# A helical minibinder against the H15 domain of histone H1-I

The starting design is an 82-residue minibinder that rests its first and fourth helices against the H15 domain of histone H1-I from *Volvox carteri*. All structures and binding changes described here are computed, and none has been confirmed by measurement.

Target: THPPYIEMVKDAITTLKERNGSSLPALKKFIENKYGKDIHDKNFAKTLSQVVKTFVKGGKLVKVKGSFKLSE

Starting design: SSEEERREIIELNQLKDLINAESDIEDAAKKGDKKAIEKHIKKFRKYINSKKFKRLFNGFSKDYKEMVEEEIEEVKKVIKKL

Predicted starting complex, target first:
């Protein structure tokens, strides 16, 4: 099994430590590499995209020029 | 918490089911497979109108309710274009 999506995204952002946050492709690549064996979703990329959009709306993430950072 | 994890799994499963419905309808349409198109649309409509779906959906967080509602509309848009 894998952690909830919010926890996988937090792991990716904190591990990648990119200055302007992490892009959706970067999040996807990191999560696939680390958690891919446990993800059973043939449409993972689309699921991740929708979840990230919702995290921005909910204030868990902040969008910065096409990349995403954790909210303060 | 383990309760929050369990809730998010249920919430995410509905989202995944709807995203798969969208993909299945789009794929069937690309192939021109009218029988598969009808099957997938019927499955989608039955899913969102079921008592189980509505009961689980009503218990979701505001953010997940909004996400699920948006994906339902995306599926409807795909159907409308057919």
């Amino acid at each position: 099994t894998h952690p909830p999506y919010i926890e996988m995204v937090k792991d990716a952002i904190t591990t990648l430590k990119e200055r302007n946050g992490s892009s959706l492709p970067a999040l996807k690549k990191f999560i696939e590499n680390k958690y891919g064996k446990d993800i059973h979703d043939k449409n993972f990329a689309k699921t991740l995209s929708q979840v990230v959009k919702t995290f921005v709306k909910g204030g868990k993430l902040v969008k910065v020029k096409g990349s995403f950072k954790l909210s303060e | 918490s383990s309760e929050e994890e369990r809730r998010e799994i249920i919430e995410l499963n509905q989202l995944k089911d709807l995203i798969n419905a969208e993909s299945d309808i789009e794929d069937a349409a690309k192939k021109g497979d009218k029988k598969a198109i009808e099957k997938h649309i019927k499955k989608f409509r039955k899913y969102i109108n079921s008592k189980k779906f509505k009961r689980l959906f009503n218990g979701f967080s505001k953010d997940y309710k909004e996400m699920v509602e948006e994906e339902i509309e995306e599926v409807k848009k795909v159907i409308k274009k057919l």

Along binder helix 1, Glu5 and Glu8 touch target Pro4, Leu12 meets target Tyr5, and Ile19 nestles among target Asn43, Lys46 and Thr47. In helix 4, Met67 lies across target Gln50, Val51 and Thr54. Binder Glu22, Asp24 and Glu70 form salt bridges with target Lys46, Lys42 and Lys57, respectively. Each mutant is built on, and compared with, the best design so far, called the baseline.

## The acidic side of helix 4

Following p.Glu70Tyr + p.Glu71Asp, the binder is predicted to bind less tightly. Tyrosine cannot replace the charge that Glu70 offers target Lys57, and aspartate shortens a side chain that only grazes target Lys46 and Gln50. Poorer charge pairing is a plausible cause, although the mutant cannot be placed reliably on the target. The baseline stands.

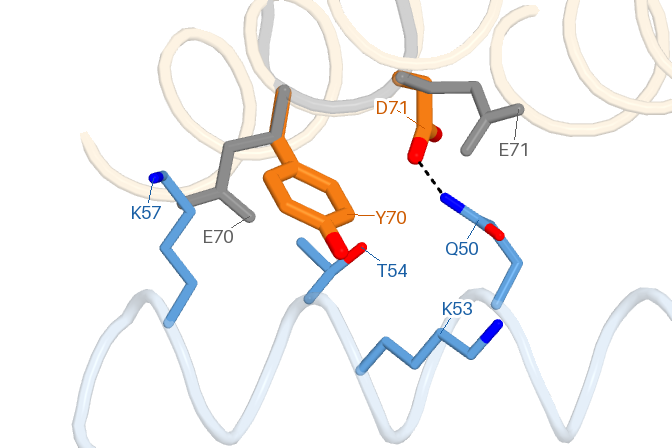
The p.Glu70Tyr + p.Glu71Asp sites near target Gln50, Lys53, Thr54 and Lys57, with the old binder overlaid on the new pose, old side chains gray, new ones orange and target residues blue. The close-ups each come from a single predicted structure, whose polar contacts are dashed; the text goes by what most predictions agree on, which may be fewer bonds.

## Helix 1 and the target surface from Tyr5 to Thr54

In predicted binding, the p.Ile19Trp + p.Asn20Tyr mutant is impaired, and it is dropped. Large rings replace the compact Ile19 and the Asn20 amide, which hydrogen-bonds to target Asn43. They may be too bulky here, but the new pose is too uncertain to tell.

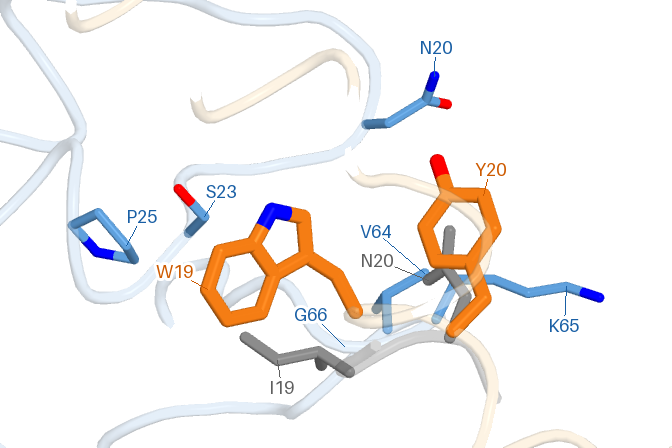
The p.Ile19Trp + p.Asn20Tyr sites, with the old binder overlaid on the new pose, near target Ser23, Pro25, Val64 and Lys65.

Modeling suggests that, upon p.Glu11Leu + p.Leu12Ile + p.Met67Pro, the binder gains a great deal of affinity. Leu11 reaches target Thr54, whereas Glu11 had no lasting partner. Ile12 keeps the contact with target Tyr5 and adds Val51. Pro67 covers less than methionine did, touching only target Thr54, and binder Glu8 leaves target Pro4. Better nonpolar packing along helix 1 may explain the gain, but no single mutation can be credited. All three enter the baseline.

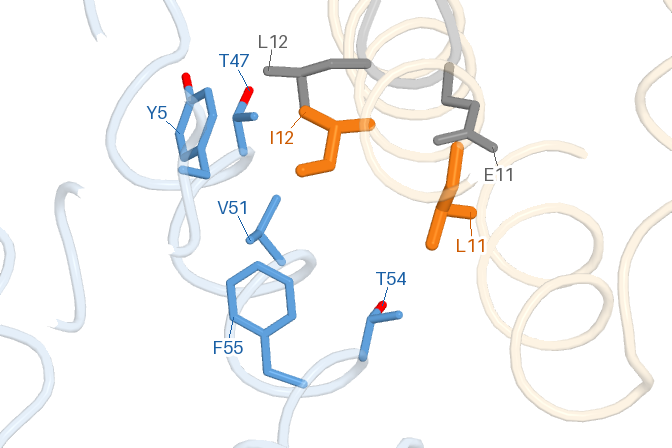
The p.Leu12Ile and p.Glu11Leu sites with target Tyr5, Thr47, Val51, Thr54 and Phe55.

## The rim and the start of helix 1

Carrying p.Glu3Pro + p.Glu73Ala + p.Lys76Glu, the binder is essentially unchanged in predicted binding, and the baseline stays. None of these positions engages the target before or after. Elsewhere, binder Lys16 gains contact with target Tyr5, while binder Glu71 loses a hydrogen bond to target Gln50 and binder Glu5 nears the like-charged target Glu7.

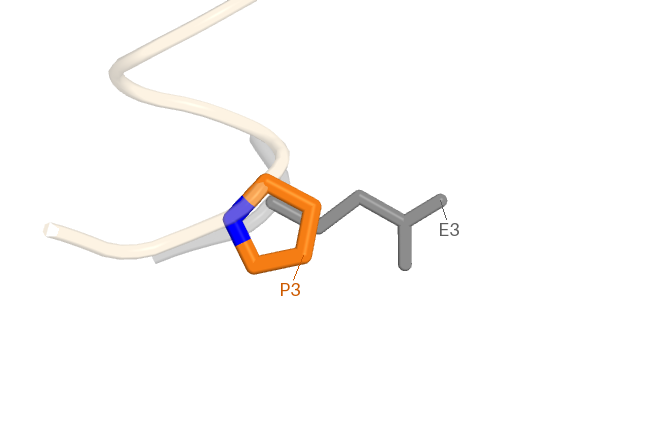
The p.Glu3Pro site, with no target residue near enough to draw.

Following p.Glu4Lys + p.Leu11Ser + p.Lys16Gln + p.Asp17Arg, the binder is expected to bind about as tightly as the baseline. Position 4 gives up a salt bridge to target Lys60, and position 11 lets go of target Thr54. Gln16 hydrogen-bonds to target Asp41 but lacks the lysine's contact with Thr47, while position 17 stays unengaged. New packing elsewhere, including binder Leu15 against target Gln50, may compensate. Leu11 thus seems dispensable in this combination, which is not kept.

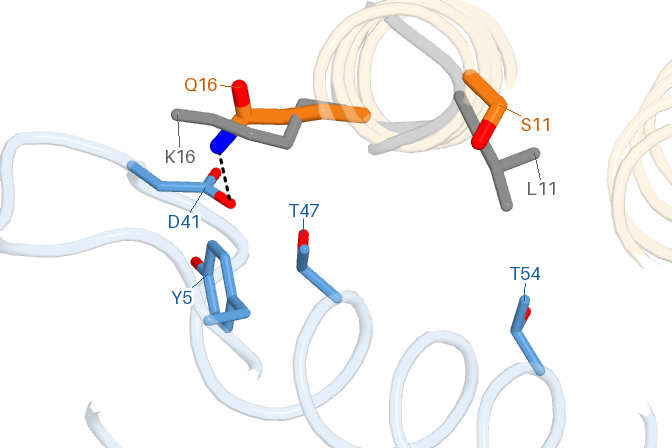
The p.Lys16Gln and p.Leu11Ser sites with target Tyr5, Asp41, Thr47 and Thr54.

In modeled binding, the p.Glu3Pro + p.Val78Ala mutant is slightly improved, and it becomes the baseline. Neither position holds a contact with the target in either form, so the contacts do not explain the gain.

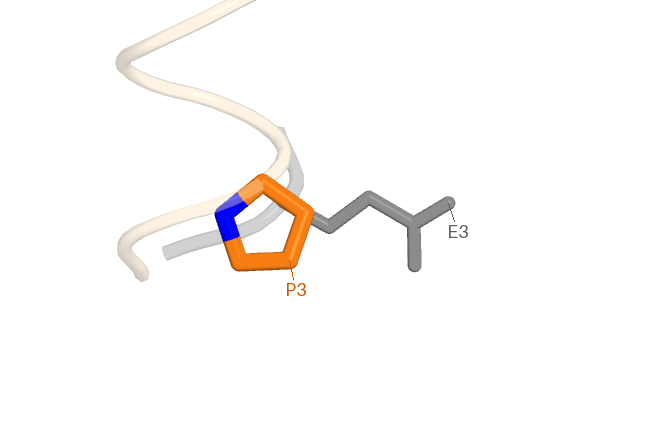
A close view of p.Glu3Pro, with no target residue in range.

Upon p.Glu4Lys + p.Asp17Arg + p.Asn58Lys, modeling suggests, the binder roughly retains its affinity. Lys4 puts a positive charge beside target Lys60 in place of a salt bridge, and positions 17 and 58 remain off the interface. Binder Glu70 also parts from target Lys57, but binder Glu8 gains packing and a backbone hydrogen bond at target Tyr5, perhaps offsetting the losses. The baseline is retained.

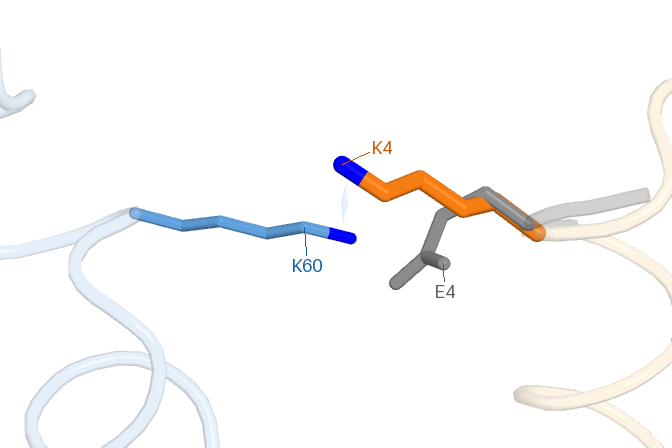
The p.Glu4Lys site beside target Lys60.

## Binder positions 19 and 67

Carrying p.Ile19Trp + p.Pro67Met, the binder is greatly impaired in predicted binding relative to the baseline. The mutations replace the isoleucine seated against target Asn43, Lys46 and Thr47 and the proline against Thr54, and no dependable pose emerges. Tryptophan may again be too large, though the return to methionine could contribute.

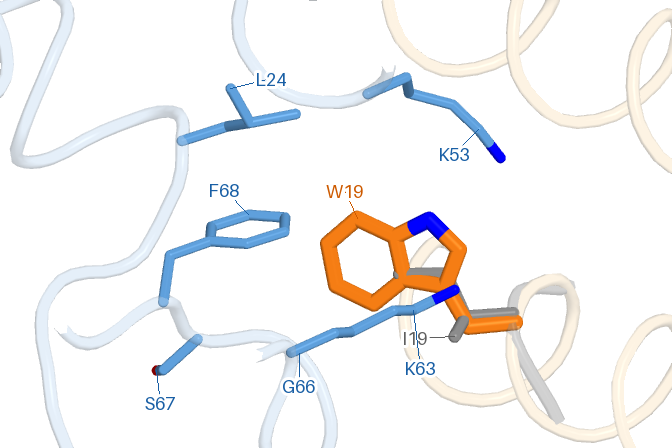
The p.Ile19Trp site, with the old binder overlaid on the new pose, near target Leu24, Lys53, Lys63 and Phe68.

Following p.Arg7Glu + p.Ile19Tyr + p.Pro67Met + p.Ala78Lys, the binder is predicted to bind far less tightly. Of the replaced residues, only Ile19 and Pro67 consistently touch the target, making them the likelier sources of the loss. The new contacts are uncertain, and neither this mutant nor the previous one is kept.

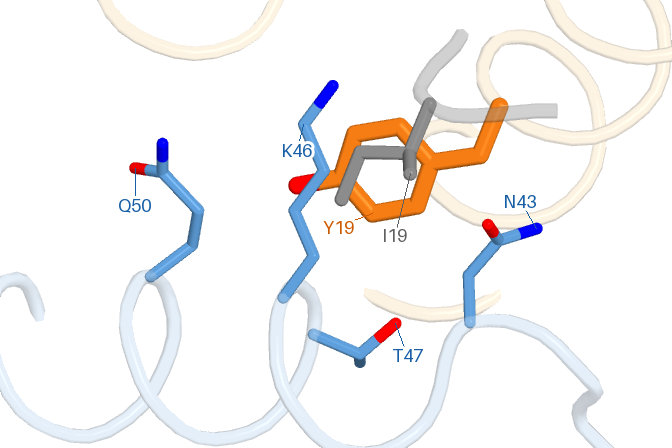
The p.Ile19Tyr site with target Asn43, Lys46, Thr47 and Gln50.

In computed binding, the p.Glu4Asp + p.Leu11Glu + p.Ile19Leu + p.Val68Ile mutant is severely impaired, and it is discarded. It shortens the acid paired with target Lys60, puts a charge where Leu11 met target Thr54, and moves the side-chain branch at position 19. Val68 had no regular target partner. Shape may matter at position 19 as well as size, but the accompanying mutations and an unreliable pose leave this open.

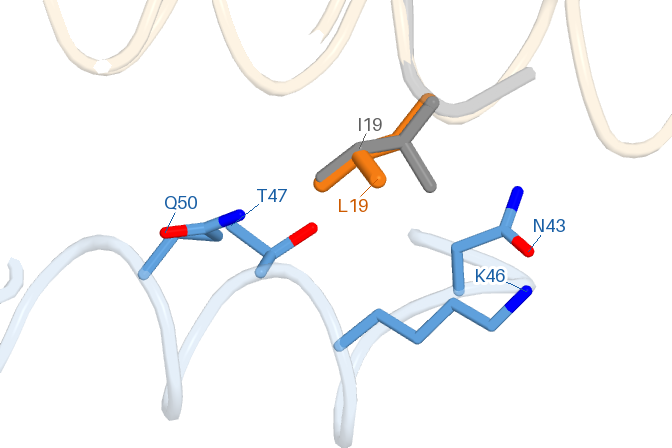
The p.Ile19Leu site with target Asn43, Lys46, Thr47 and Gln50.

## The patch at target Tyr5 and Val51

Modeling suggests that, upon p.Ile12Leu + p.Gln14Val + p.Lys16Gln + p.Leu56Asp, the binder loses much of its affinity. Leu12 keeps target Tyr5 but misses Val51, Gln16 trades target Tyr5 for a hydrogen bond to Asp41, and binder Ile19 slips off target Asn43 and Thr47. Positions 14 and 56 stay clear of the target, although a charge replacing Leu56 could disturb the binder's own fold. The baseline holds.

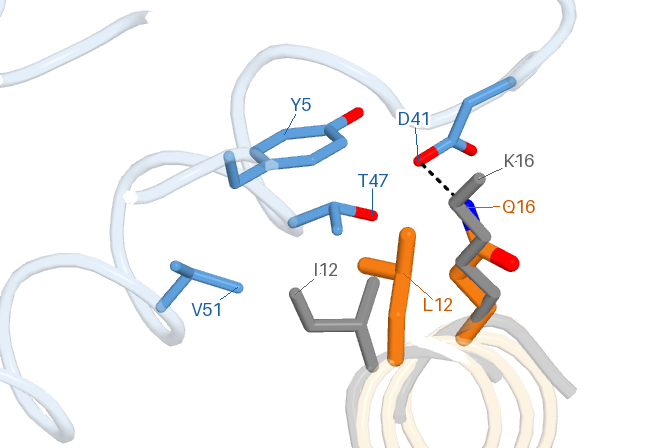
The p.Lys16Gln and p.Ile12Leu sites with target Tyr5, Asp41, Thr47 and Val51.

Carrying p.Ile12Tyr + p.Tyr64Asp, the binder falls far below the baseline in predicted binding. Tyr12 keeps target Tyr5 and Val51 and adds Thr47, but Asp64 scarcely reaches target Thr54, where the tyrosine rested. Binder Glu8 leaves target Ile6, and binder Glu70 loses its salt bridge to target Lys53. Adding bulk to one helix while removing it from the other may unseat the binder. Neither mutation is kept.

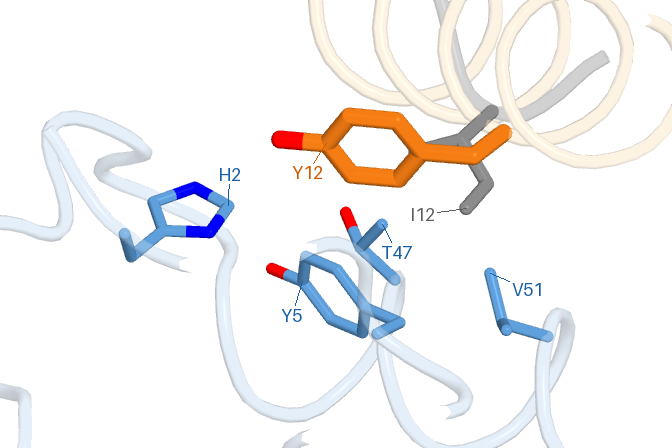
The p.Ile12Tyr site with target His2, Tyr5, Thr47 and Val51.

## Outlying positions and the surroundings of target Lys46

Following p.Ile9Ala + p.Glu38Lys + p.Lys46Asn + p.Val75Ala, the binder is expected to bind slightly more tightly. None of these binder positions engages the target before or after, but binder Glu71 gains a salt bridge to target Lys46, so the benefit may be indirect. All four mutations join the baseline.

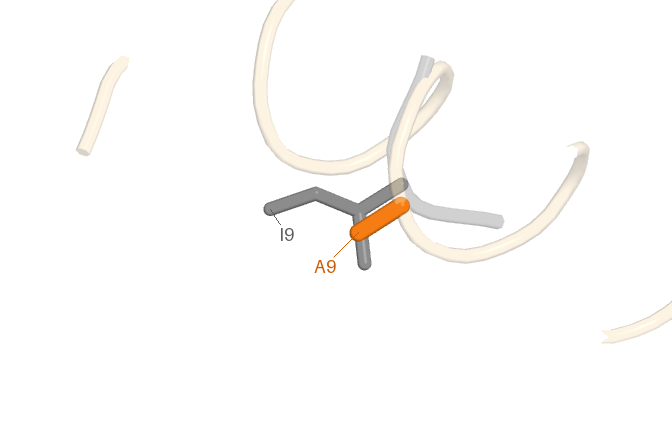
The p.Ile9Ala site, with no target residue close enough to show.

In predicted binding, the p.Ile19Arg + p.Glu22Tyr mutant is impaired. Arg19 still touches target Asn43, and exchanges packing against Lys46 and Thr47 for a salt bridge to Asp41 and hydrogen bonds to Thr47 and Gln50. Tyr22 abandons the salt bridge to target Lys46, while binder Glu8 and Ile12 lose nonpolar contacts. The new polar bonds apparently do not repay these losses, and the baseline stands.

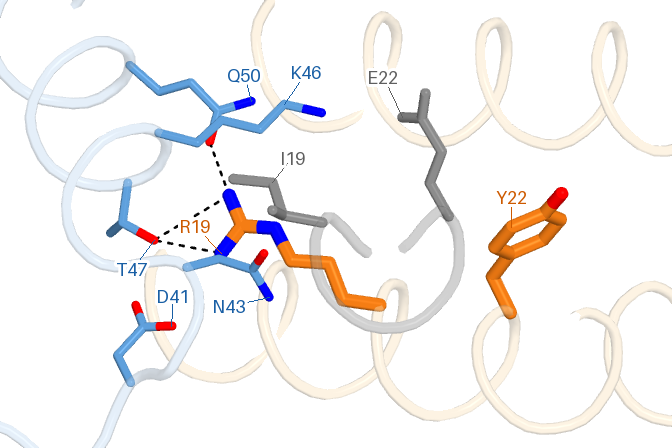
The p.Ile19Arg + p.Glu22Tyr sites with target Asp41, Asn43, Lys46, Thr47 and Gln50.

## The interface as a whole

The best design carries p.Glu3Pro + p.Ile9Ala + p.Glu11Leu + p.Leu12Ile + p.Glu38Lys + p.Lys46Asn + p.Met67Pro + p.Val75Ala + p.Val78Ala. It is predicted to bind far better than the start, and its interface is modeled with moderate confidence.

Final design: SSPEERREAILINQLKDLINAESDIEDAAKKGDKKAIKKHIKKFRNYINSKKFKRLFNGFSKDYKEPVEEEIEEAKKAIKKL

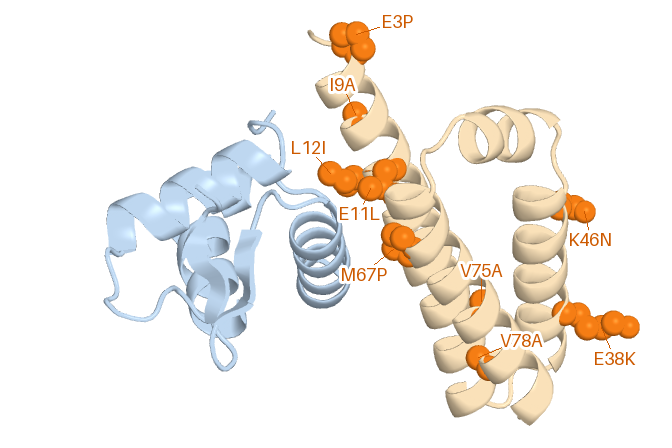
The final complex, with the target pale blue, the binder pale orange and side chains that differ from the start as orange spheres.

The predictions favor compact nonpolar side chains at the center of the interface: Ile12 against target Tyr5 and Val51, and Ile19 against target Asn43, Lys46 and Thr47. Binder Leu11, Tyr64 and Pro67 surround target Thr54, and binder Glu8 hydrogen-bonds to the backbone of target Tyr5 and Ile6. Around them, the binder's acids meet the target's lysines: Glu22 and Glu71 at Lys46, Asp24 at Lys42, Glu66 at Lys57 and Glu70 at Lys53. The pairing of Glu4 with target Lys60 appears more expendable.

The predictions disfavor replacing Ile12 or Ile19, even with leucine, as well as putting aspartate at binder position 56 or 64, or exchanging Glu22 or Glu70 for tyrosine. Each of these cautions is inferred from mutations made in combination.